# Shaping a minibinder against YdiV

A tyrosine projects from one helix of YdiV, the anti-FlhC(2)FlhD(4) factor of Enterobacterales, beside a stretch of leucines and isoleucines bordered by charged residues. This surface was the target for a 63-residue minibinder with three helices. Structures and outcomes alike were computed, so every statement about binding is a prediction from a modeled interface.

Target sequence: MKWKTDRMDSDFVSADRLMRALSNGEFKPYLQPVVSASDLTVSGAELLVRWHMPAGEIIPPAYFINRVESAGLLLSLTEKILNRAVAGLSEVKAMLPRGFRLAVNVTPALLAKREFTQMCLALAGHDSIHLVLELTEQQPFNMDRQTEEKLSRLCDAGVAFALDDFGTGCSVLSYLKHFPVSYIKMDRSFTQDILSEKISRYIVESVVGLAGKLGIDTVAEGVETQAQVNCLCSMGVDYLQGFFFWKTERNRCIYL

Starting binder: SISLNIFFFPSMDREDVMEEIEAILATVDELLESPDAKGRKKLKQFRRLLEQFLEFFEKAAKQ

Modelled complex:
Amino acid sequence: MKWKTDRMDSDFVSADRLMRALSNGEFKPYLQPVVSASDLTVSGAELLVRWHMPAGEIIPPAYFINRVESAGLLLSLTEKILNRAVAGLSEVKAMLPRGFRLAVNVTPALLAKREFTQMCLALAGHDSIHLVLELTEQQPFNMDRQTEEKLSRLCDAGVAFALDDFGTGCSVLSYLKHFPVSYIKMDRSFTQDILSEKISRYIVESVVGLAGKLGIDTVAEGVETQAQVNCLCSMGVDYLQGFFFWKTERNRCIYL
Amino acid sequence: SISLNIFFFPSMDREDVMEEIEAILATVDELLESPDAKGRKKLKQFRRLLEQFLEFFEKAAKQ
Repeated sequence: MKWKTDRMDSDFVSADRLMRALSNGEFKPYLQPVVSASDLTVSGAELLVRWHMPAGEIIPPAYFINRVESAGLLLSLTEKILNRAVAGLSEVKAMLPRGFRLAVNVTPALLAKREFTQMCLALAGHDSIHLVLELTEQQPFNMDRQTEEKLSRLCDAGVAFALDDFGTGCSVLSYLKHFPVSYIKMDRSFTQDILSEKISRYIVESVVGLAGKLGIDTVAEGVETQAQVNCLCSMGVDYLQGFFFWKTERNRCIYL
Repeated sequence: SISLNIFFFPSMDREDVMEEIEAILATVDELLESPDAKGRKKLKQFRRLLEQFLEFFEKAAKQ
């Protein structure tokens, strides 16, 4: 059964239903691998969430995450999925590469919560996991003094930052003024067109070149084919992620 | 506050970055002369980003 926001019953995605889903452990962490372009080995993963309905449907966040945030439950959800992901990664600690990077998506509302900052600082002391916070253009951050102080504390504790903001301009400049960025993520629309569109190839090559001069690593998203891997690696992209690297077997090991 | 001491690009040659941005902008403008090029919208967005980066670096150089 496919879910769309325009077809959902309000009682089905009410704040009470979301609170019950949290209490019942219906939200599950998923880890999407991020691989090094130099040797195609896993270097980290992006923390994602899926809603496992009692009837067996698995619902992606596009259908529920905005309602979770509007209901004021985003911190609770993030805490539960992060703790479960960290617990699962700790069980396979000996199999993780040195400096395994766990990327977590952050909104301004989430960053405003002191409890979130405390959770990130506690995780920054983890001996097997290196935390990365992914900042998006879609909800711009207000870089006031309090926000800058939080980001500085997180940076001093060893937390890294990624921008999911290729091509929008204003948000990139706003963030780069205030704290060091470790990654720029290039949207899947460039990867989908990398083999067929000269302009997409030129933009990617240009971004990789500029990022290199700035000391920032590049991540290409939405990689689906070996041909895309070969092309992006030849352009000097530093990391890759997409369904090409994400198999069902790996999804199952993060449930537990 | 320690946040006021965050450095953007401590190992960067600012002049080298600005020269590369200017070269990319020249190529972008040439590519935009073709009205039927696929990815034209992406290229216009990229141009706006590059123009803002260049302005940022120009202001920083005048300190």

That tyrosine, Y202, lay against binder helix 2, which also reached the target's L210 and K213. Helix 3 ran from the target's acidic D193 and E197, past I199 and I203, to L173 and L176. Helix 1 touched the target at H178. Each variant was compared with the template, the best design up to that point. Mutations always refer to binder residues.

## 1. V28->L

With V28->L, predicted binding weakened. Valine in helix 2 had only grazed the target's Y202, whereas leucine rested against it. Binder F8 also gained contacts, but binder E20 and I24 both left target L210. The larger side chain may have won its local contact by nudging the helix out of place.

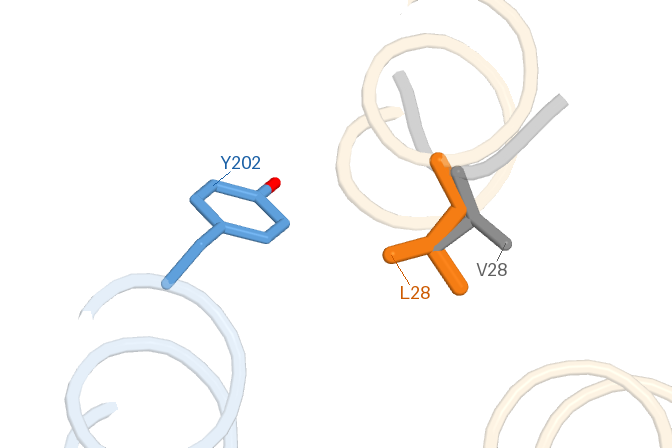
V28->L beside target Y202, with the old side chain in gray, the new one in orange and target residues in blue. The close-ups each come from a single predicted structure, whose polar contacts are dashed; some don't hold up in repeat predictions, and the text doesn't count them.

## 2. D16->Y

For D16->Y, the predicted outcome was a loss of affinity. The helix 2 aspartate had formed a salt bridge with target K213. Tyrosine lay against that lysine and hydrogen-bonded to it, but offered no opposite charge. Binder E20 and I24 again lost target L210, so both charge pairing and packing may have suffered.

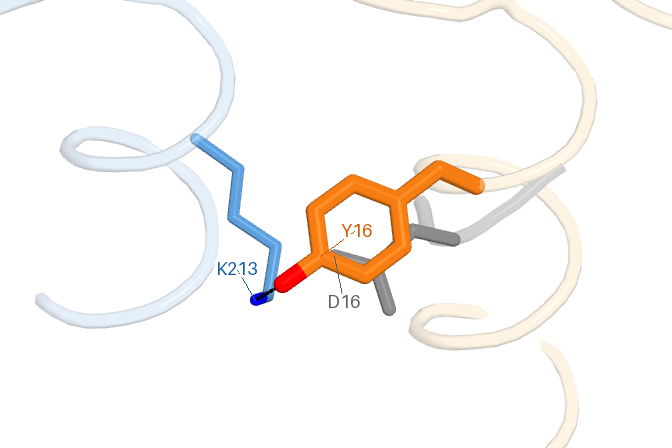
D16->Y beside target K213.

## 3. D16->Q + T27->M

Engineered into the template, D16->Q + T27->M greatly loosened predicted binding. No reliable bound arrangement emerged, so there were no new contacts to read. Glutamine removed the charge that paired with target K213, and methionine put a longer chain where threonine had met target Y202. Either or both could have been responsible.

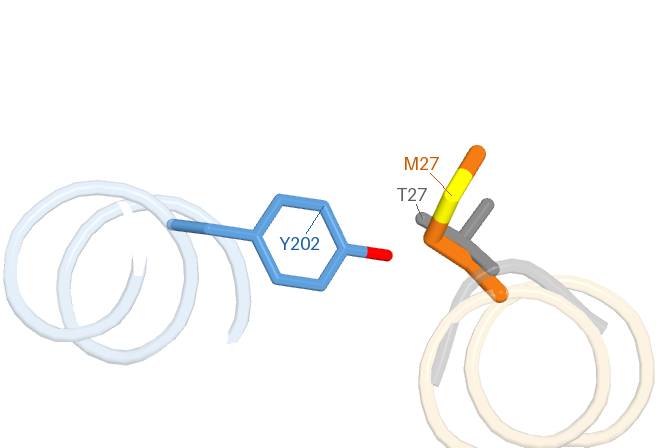
T27->M beside target Y202.

## 4. N5->F

With N5->F, modeled binding improved. Asparagine in helix 1 had made no consistent contact, while phenylalanine settled against target L176 and K177. An aromatic ring suits such neighbors, since it can cover both a leucine and the hydrocarbon stem of a lysine. Binder F8 also reached target F179, and binder F9 reached I216, suggesting that this whole end of the binder was better seated. This variant became the template.

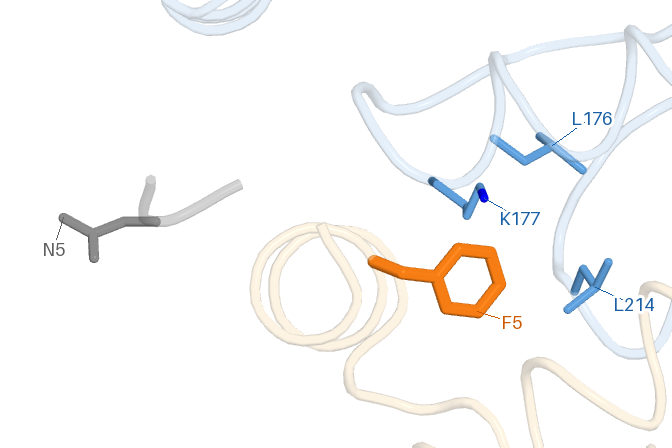
N5->F near target L176, K177 and L214, with the old binder laid onto the new pose.

## 5. K38->T

For K38->T, the prediction was essentially no change in affinity. In the loop before helix 3, threonine touched target E197 just as lysine had. The lysine formed no salt bridge in this template, which may explain why its charge was dispensable. The template kept K38.

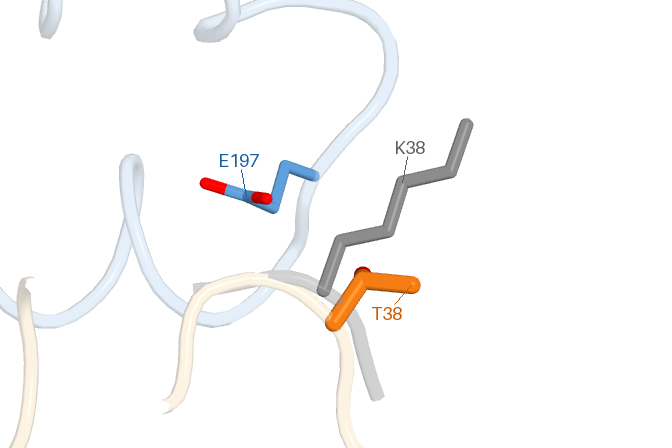
K38->T beside target E197.

## 6. D16->E

Introduced into the template, D16->E loosened predicted binding. Aspartate had both nestled against target K213 and formed a salt bridge with it, but glutamate hardly reached the lysine. The charge was the same, so the extra methylene probably misplaced the carboxylate. A salt bridge depends on geometry as well as charge.

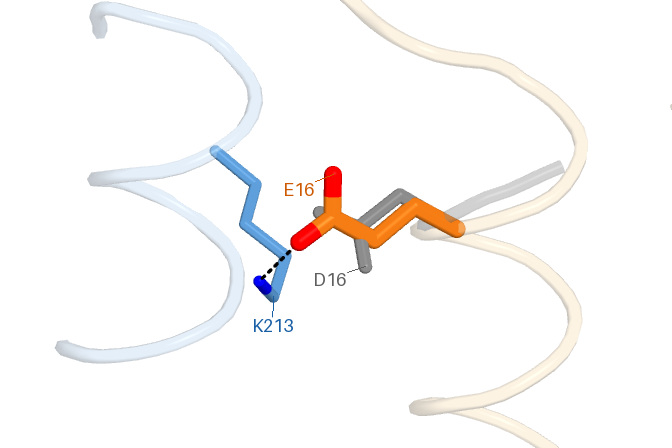
D16->E beside target K213.

## 7. E20->Y

With E20->Y, computed binding improved. Glutamate in helix 2 had lain against target L210 and K213. Tyrosine kept both, extended over G209 and hydrogen-bonded to the backbone of S206. Glycine has no side chain, so it leaves room on a helix surface that a flat ring can plausibly fill. Binder F9 gained target L176, while binder I24 lost L210. The mutation was carried forward alongside F5.

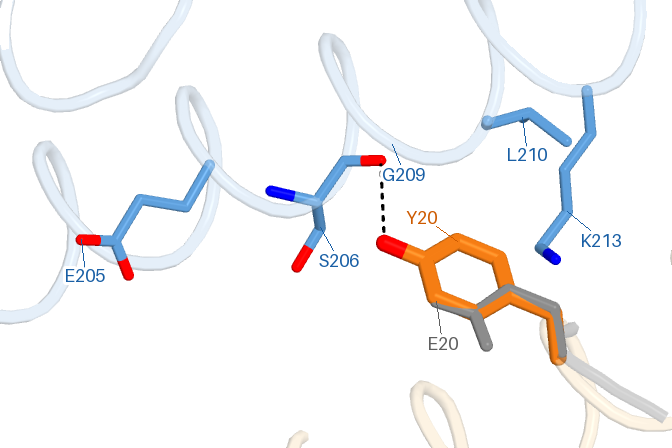
E20->Y among target E205, S206, G209, L210 and K213.

## 8. K38->W

For K38->W, the predicted outcome was a large loss of affinity. Tryptophan kept the loop's contact with target E197 and added D193. However, binder K42 lost its salt bridge to E197 and its hydrogen bond to S200, gaining a bond to S189. Because threonine had been tolerated here, a bulky ring in this acidic corner was a likelier cause than the missing positive charge.

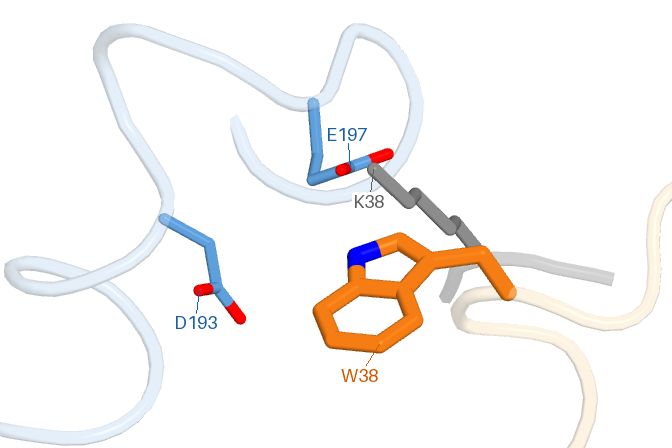
K38->W beside target D193 and E197.

## 9. V17->A

Built into the template, V17->A sharply loosened modeled binding. Valine in helix 2 had pressed against target K213, which alanine scarcely touched. Neighboring binder D16 also stopped packing against that lysine. The branched side chain may have helped position K213, although these modest contact changes did not fully explain so large an effect.

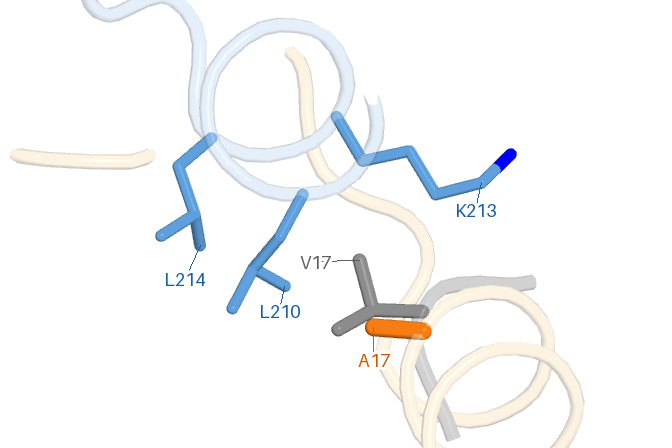
V17->A near target L210, K213 and L214.

## 10. F5->V + I24->F

With F5->V + I24->F, predicted binding weakened severely, and the complex could not be modeled with confidence. In the template, F5 had covered target L176 and L214, and I24 had met Y202 and S206. Valine may have been too short for the first site, or phenylalanine too bulky for the second. The pair could not separate these possibilities.

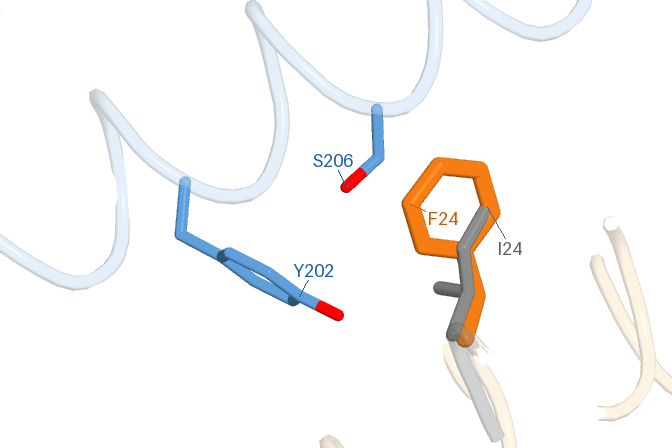
I24->F beside target Y202 and S206.

## 11. L43->V

For L43->V, the prediction was a loss of affinity. Leucine in helix 3 had rested on target I199 and I203, while the shorter valine only brushed them. Binder K42 also lost its links to target E197 and S200, and new contacts elsewhere did not compensate. This hydrophobic patch appeared to require reach as well as nonpolar character.

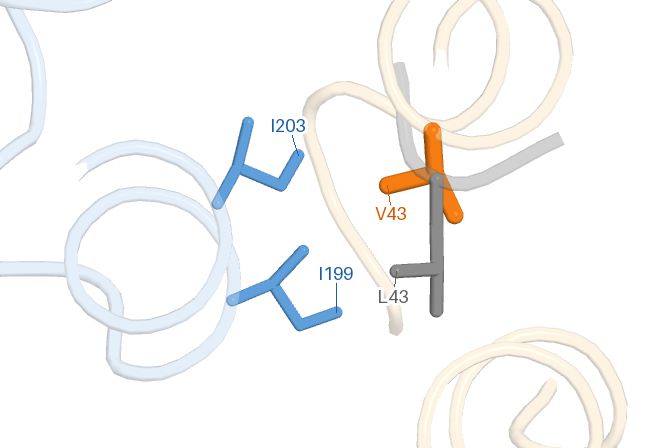
L43->V beside target I199 and I203.

## 12. Y20->R + I21->F

Engineered into the template, Y20->R + I21->F greatly loosened predicted binding and left no dependable pose. Both original residues had touched target L210, with Y20 also spanning G209 and K213. Arginine would bring positive charge close to that lysine, and phenylalanine might crowd L210. Neither explanation was tested alone.

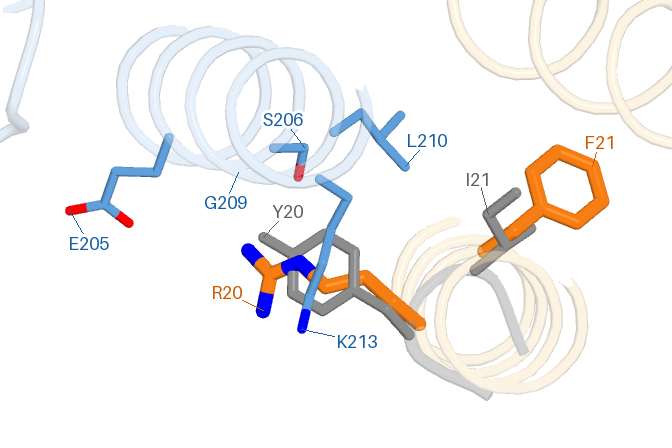
Y20->R + I21->F near target E205, S206, G209, L210 and K213.

## 13. F9->Y + F46->W

With F9->Y + F46->W, modeled binding improved. In the loop after helix 1, phenylalanine had touched target L176 and I216. Tyrosine retained these, added P180 and V181, and hydrogen-bonded to the backbone of L176, F179 and V181. Loops often leave backbone groups available to a well-placed hydroxyl.

In helix 3, tryptophan kept the old phenylalanine's contacts with target I203, S206 and V207, reached F166 and hydrogen-bonded to S206. Elsewhere, binder K38 took over the salt bridge to target D193 from K42, and Y20 lost its backbone hydrogen bond. Both mutations added a polar group while preserving an aromatic surface, but their contributions could not be separated. Both joined the template.

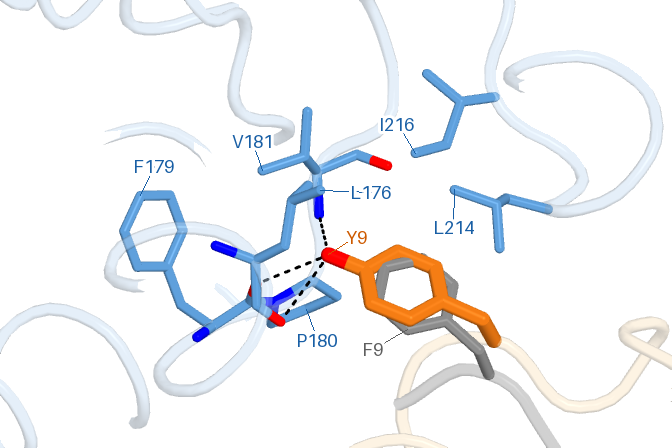
F9->Y among target L176, F179, P180, V181, L214 and I216.

## 14. F5->H

For F5->H, the predicted outcome was reduced affinity. Phenylalanine had spanned target L176, K177 and L214, whereas histidine made no lasting contact. Binder F8 lost target K177, and Y9 lost P180 and its hydrogen bond to F179. Like the original asparagine, histidine was probably too small and polar for this patch.

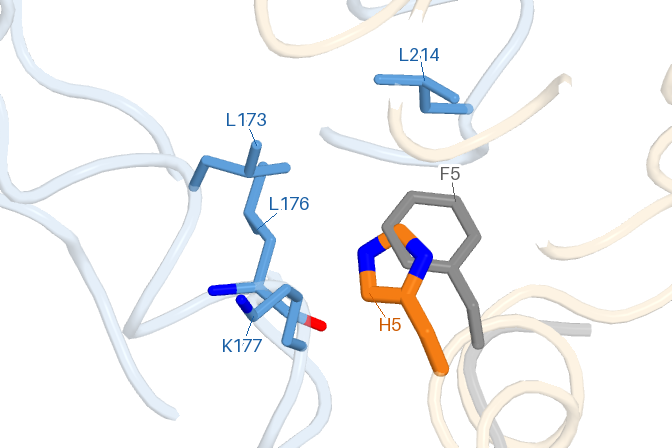
F5->H near target L173, L176, K177 and L214.

## 15. F8->E

Placed in the template, F8->E loosened computed binding. The helix 1 ring had lain across target K177, H178, F179 and P180. Glutamate found no stable partner, despite the lysine in that stretch. Binder F5 lost its contacts too, suggesting that the two phenylalanines held this end of the binder in place together.

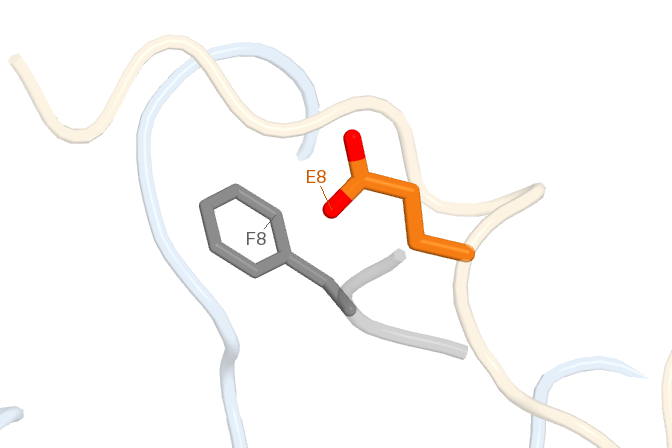
F8->E, with the old binder laid onto the new pose and no target residue close enough to draw.

## 16. M12->D

With M12->D, predicted binding weakened. Methionine in the loop after helix 1 had touched target L214, but aspartate held no regular contact. Binder F5 again came away from the target. A short, charged side chain is costly to bury against leucine, and the disturbance seemed to spread to the adjacent helix.

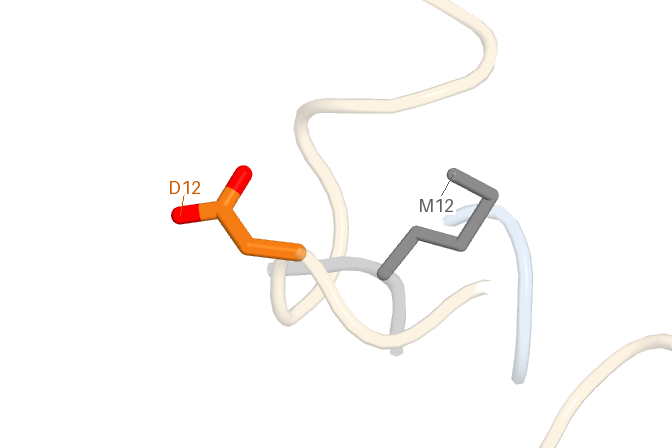
M12->D, with the old binder laid onto the new pose and no target residue close enough to draw.

## 17. Y20->E

For Y20->E, the prediction was about the same affinity. Restoring glutamate gave up target G209 and L210 but kept K213, while binder V17 gained contacts with K213 and L214. Tyrosine had helped in variant 7, yet its hydrogen bond had since disappeared, and V17 may have offset the lost packing. A residue's value can depend on the rest of the design. The template kept Y20.

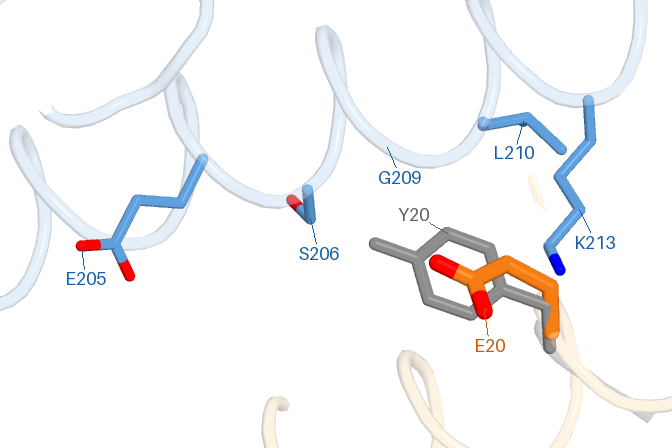
Y20->E among target E205, S206, G209, L210 and K213.

## 18. L43->M + L49->I

Engineered into the template, L43->M + L49->I roughly preserved predicted binding. Methionine kept target I199 and I203 and added Y202, consistent with a need for length at position 43. Farther along helix 3, isoleucine retained target V172 but lost F166, while binder F53 gained V172. The mutations may have been individually neutral or may have offset each other. Neither was adopted.

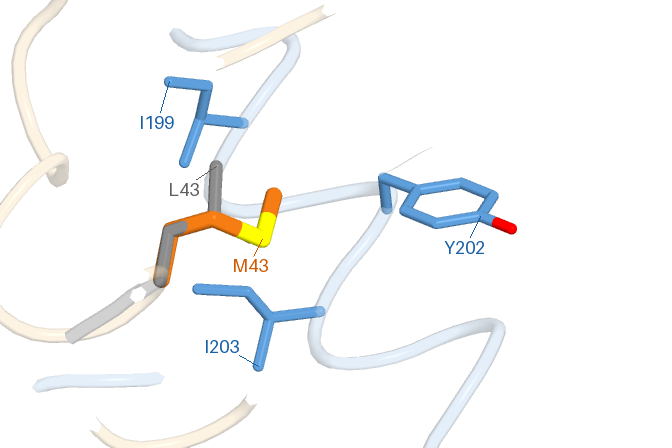
L43->M beside target I199, Y202 and I203.

## The resulting design

The best design was variant 13, which carried N5->F + F9->Y + E20->Y + F46->W. Its interface was modeled with confidence, and it was predicted to bind far better than the starting binder.

Final sequence: SISLFIFFYPSMDREDVMEYIEAILATVDELLESPDAKGRKKLKQWRRLLEQFLEFFEKAAKQ

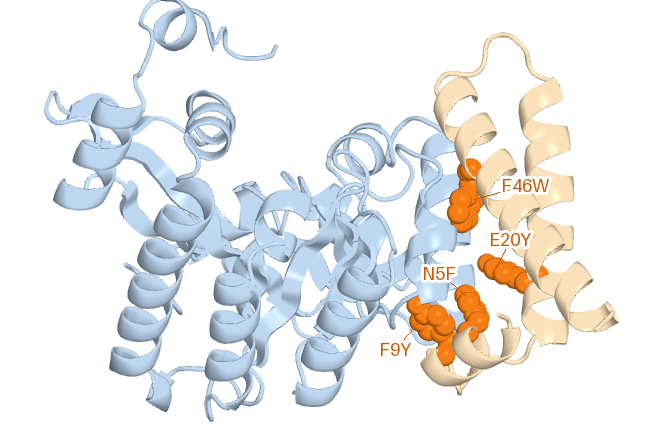
The whole final complex, with the target in pale blue, the binder in pale orange and side chains that differ from the start as orange spheres.

## What this target wants from a binder

The predictions favored a hydrophobic cluster at binder positions 5, 8, 9 and 12, facing target L176 through V181, L214 and I216. Phenylalanine suited 5 and 8, and methionine suited 12, while the polar or charged alternatives at these three positions lowered predicted affinity. Tyrosine at 9 and tryptophan at 46 were favored as a pair, each combining aromatic packing with hydrogen bonding.

Around target K213, the models preferred aspartate at binder position 16 to glutamate or tyrosine, and valine at 17 to alanine. Tyrosine at 20 helped initially, although glutamate later served about as well. Against target I199 and I203, position 43 appeared to need a long nonpolar side chain such as leucine, with methionine tolerated in a double mutant. Binder F53 and F56 covered target L173 in both the starting and final designs, but were never varied.

The predictions argued against leucine at 28 and tryptophan at the acidic edge by 38, where lysine or threonine sufficed. Larger residues at 21, 24 and 27 also called for caution, though they were tried only in pairs with other mutations. Overall, the models favored added contacts that left the neighboring side chains well seated.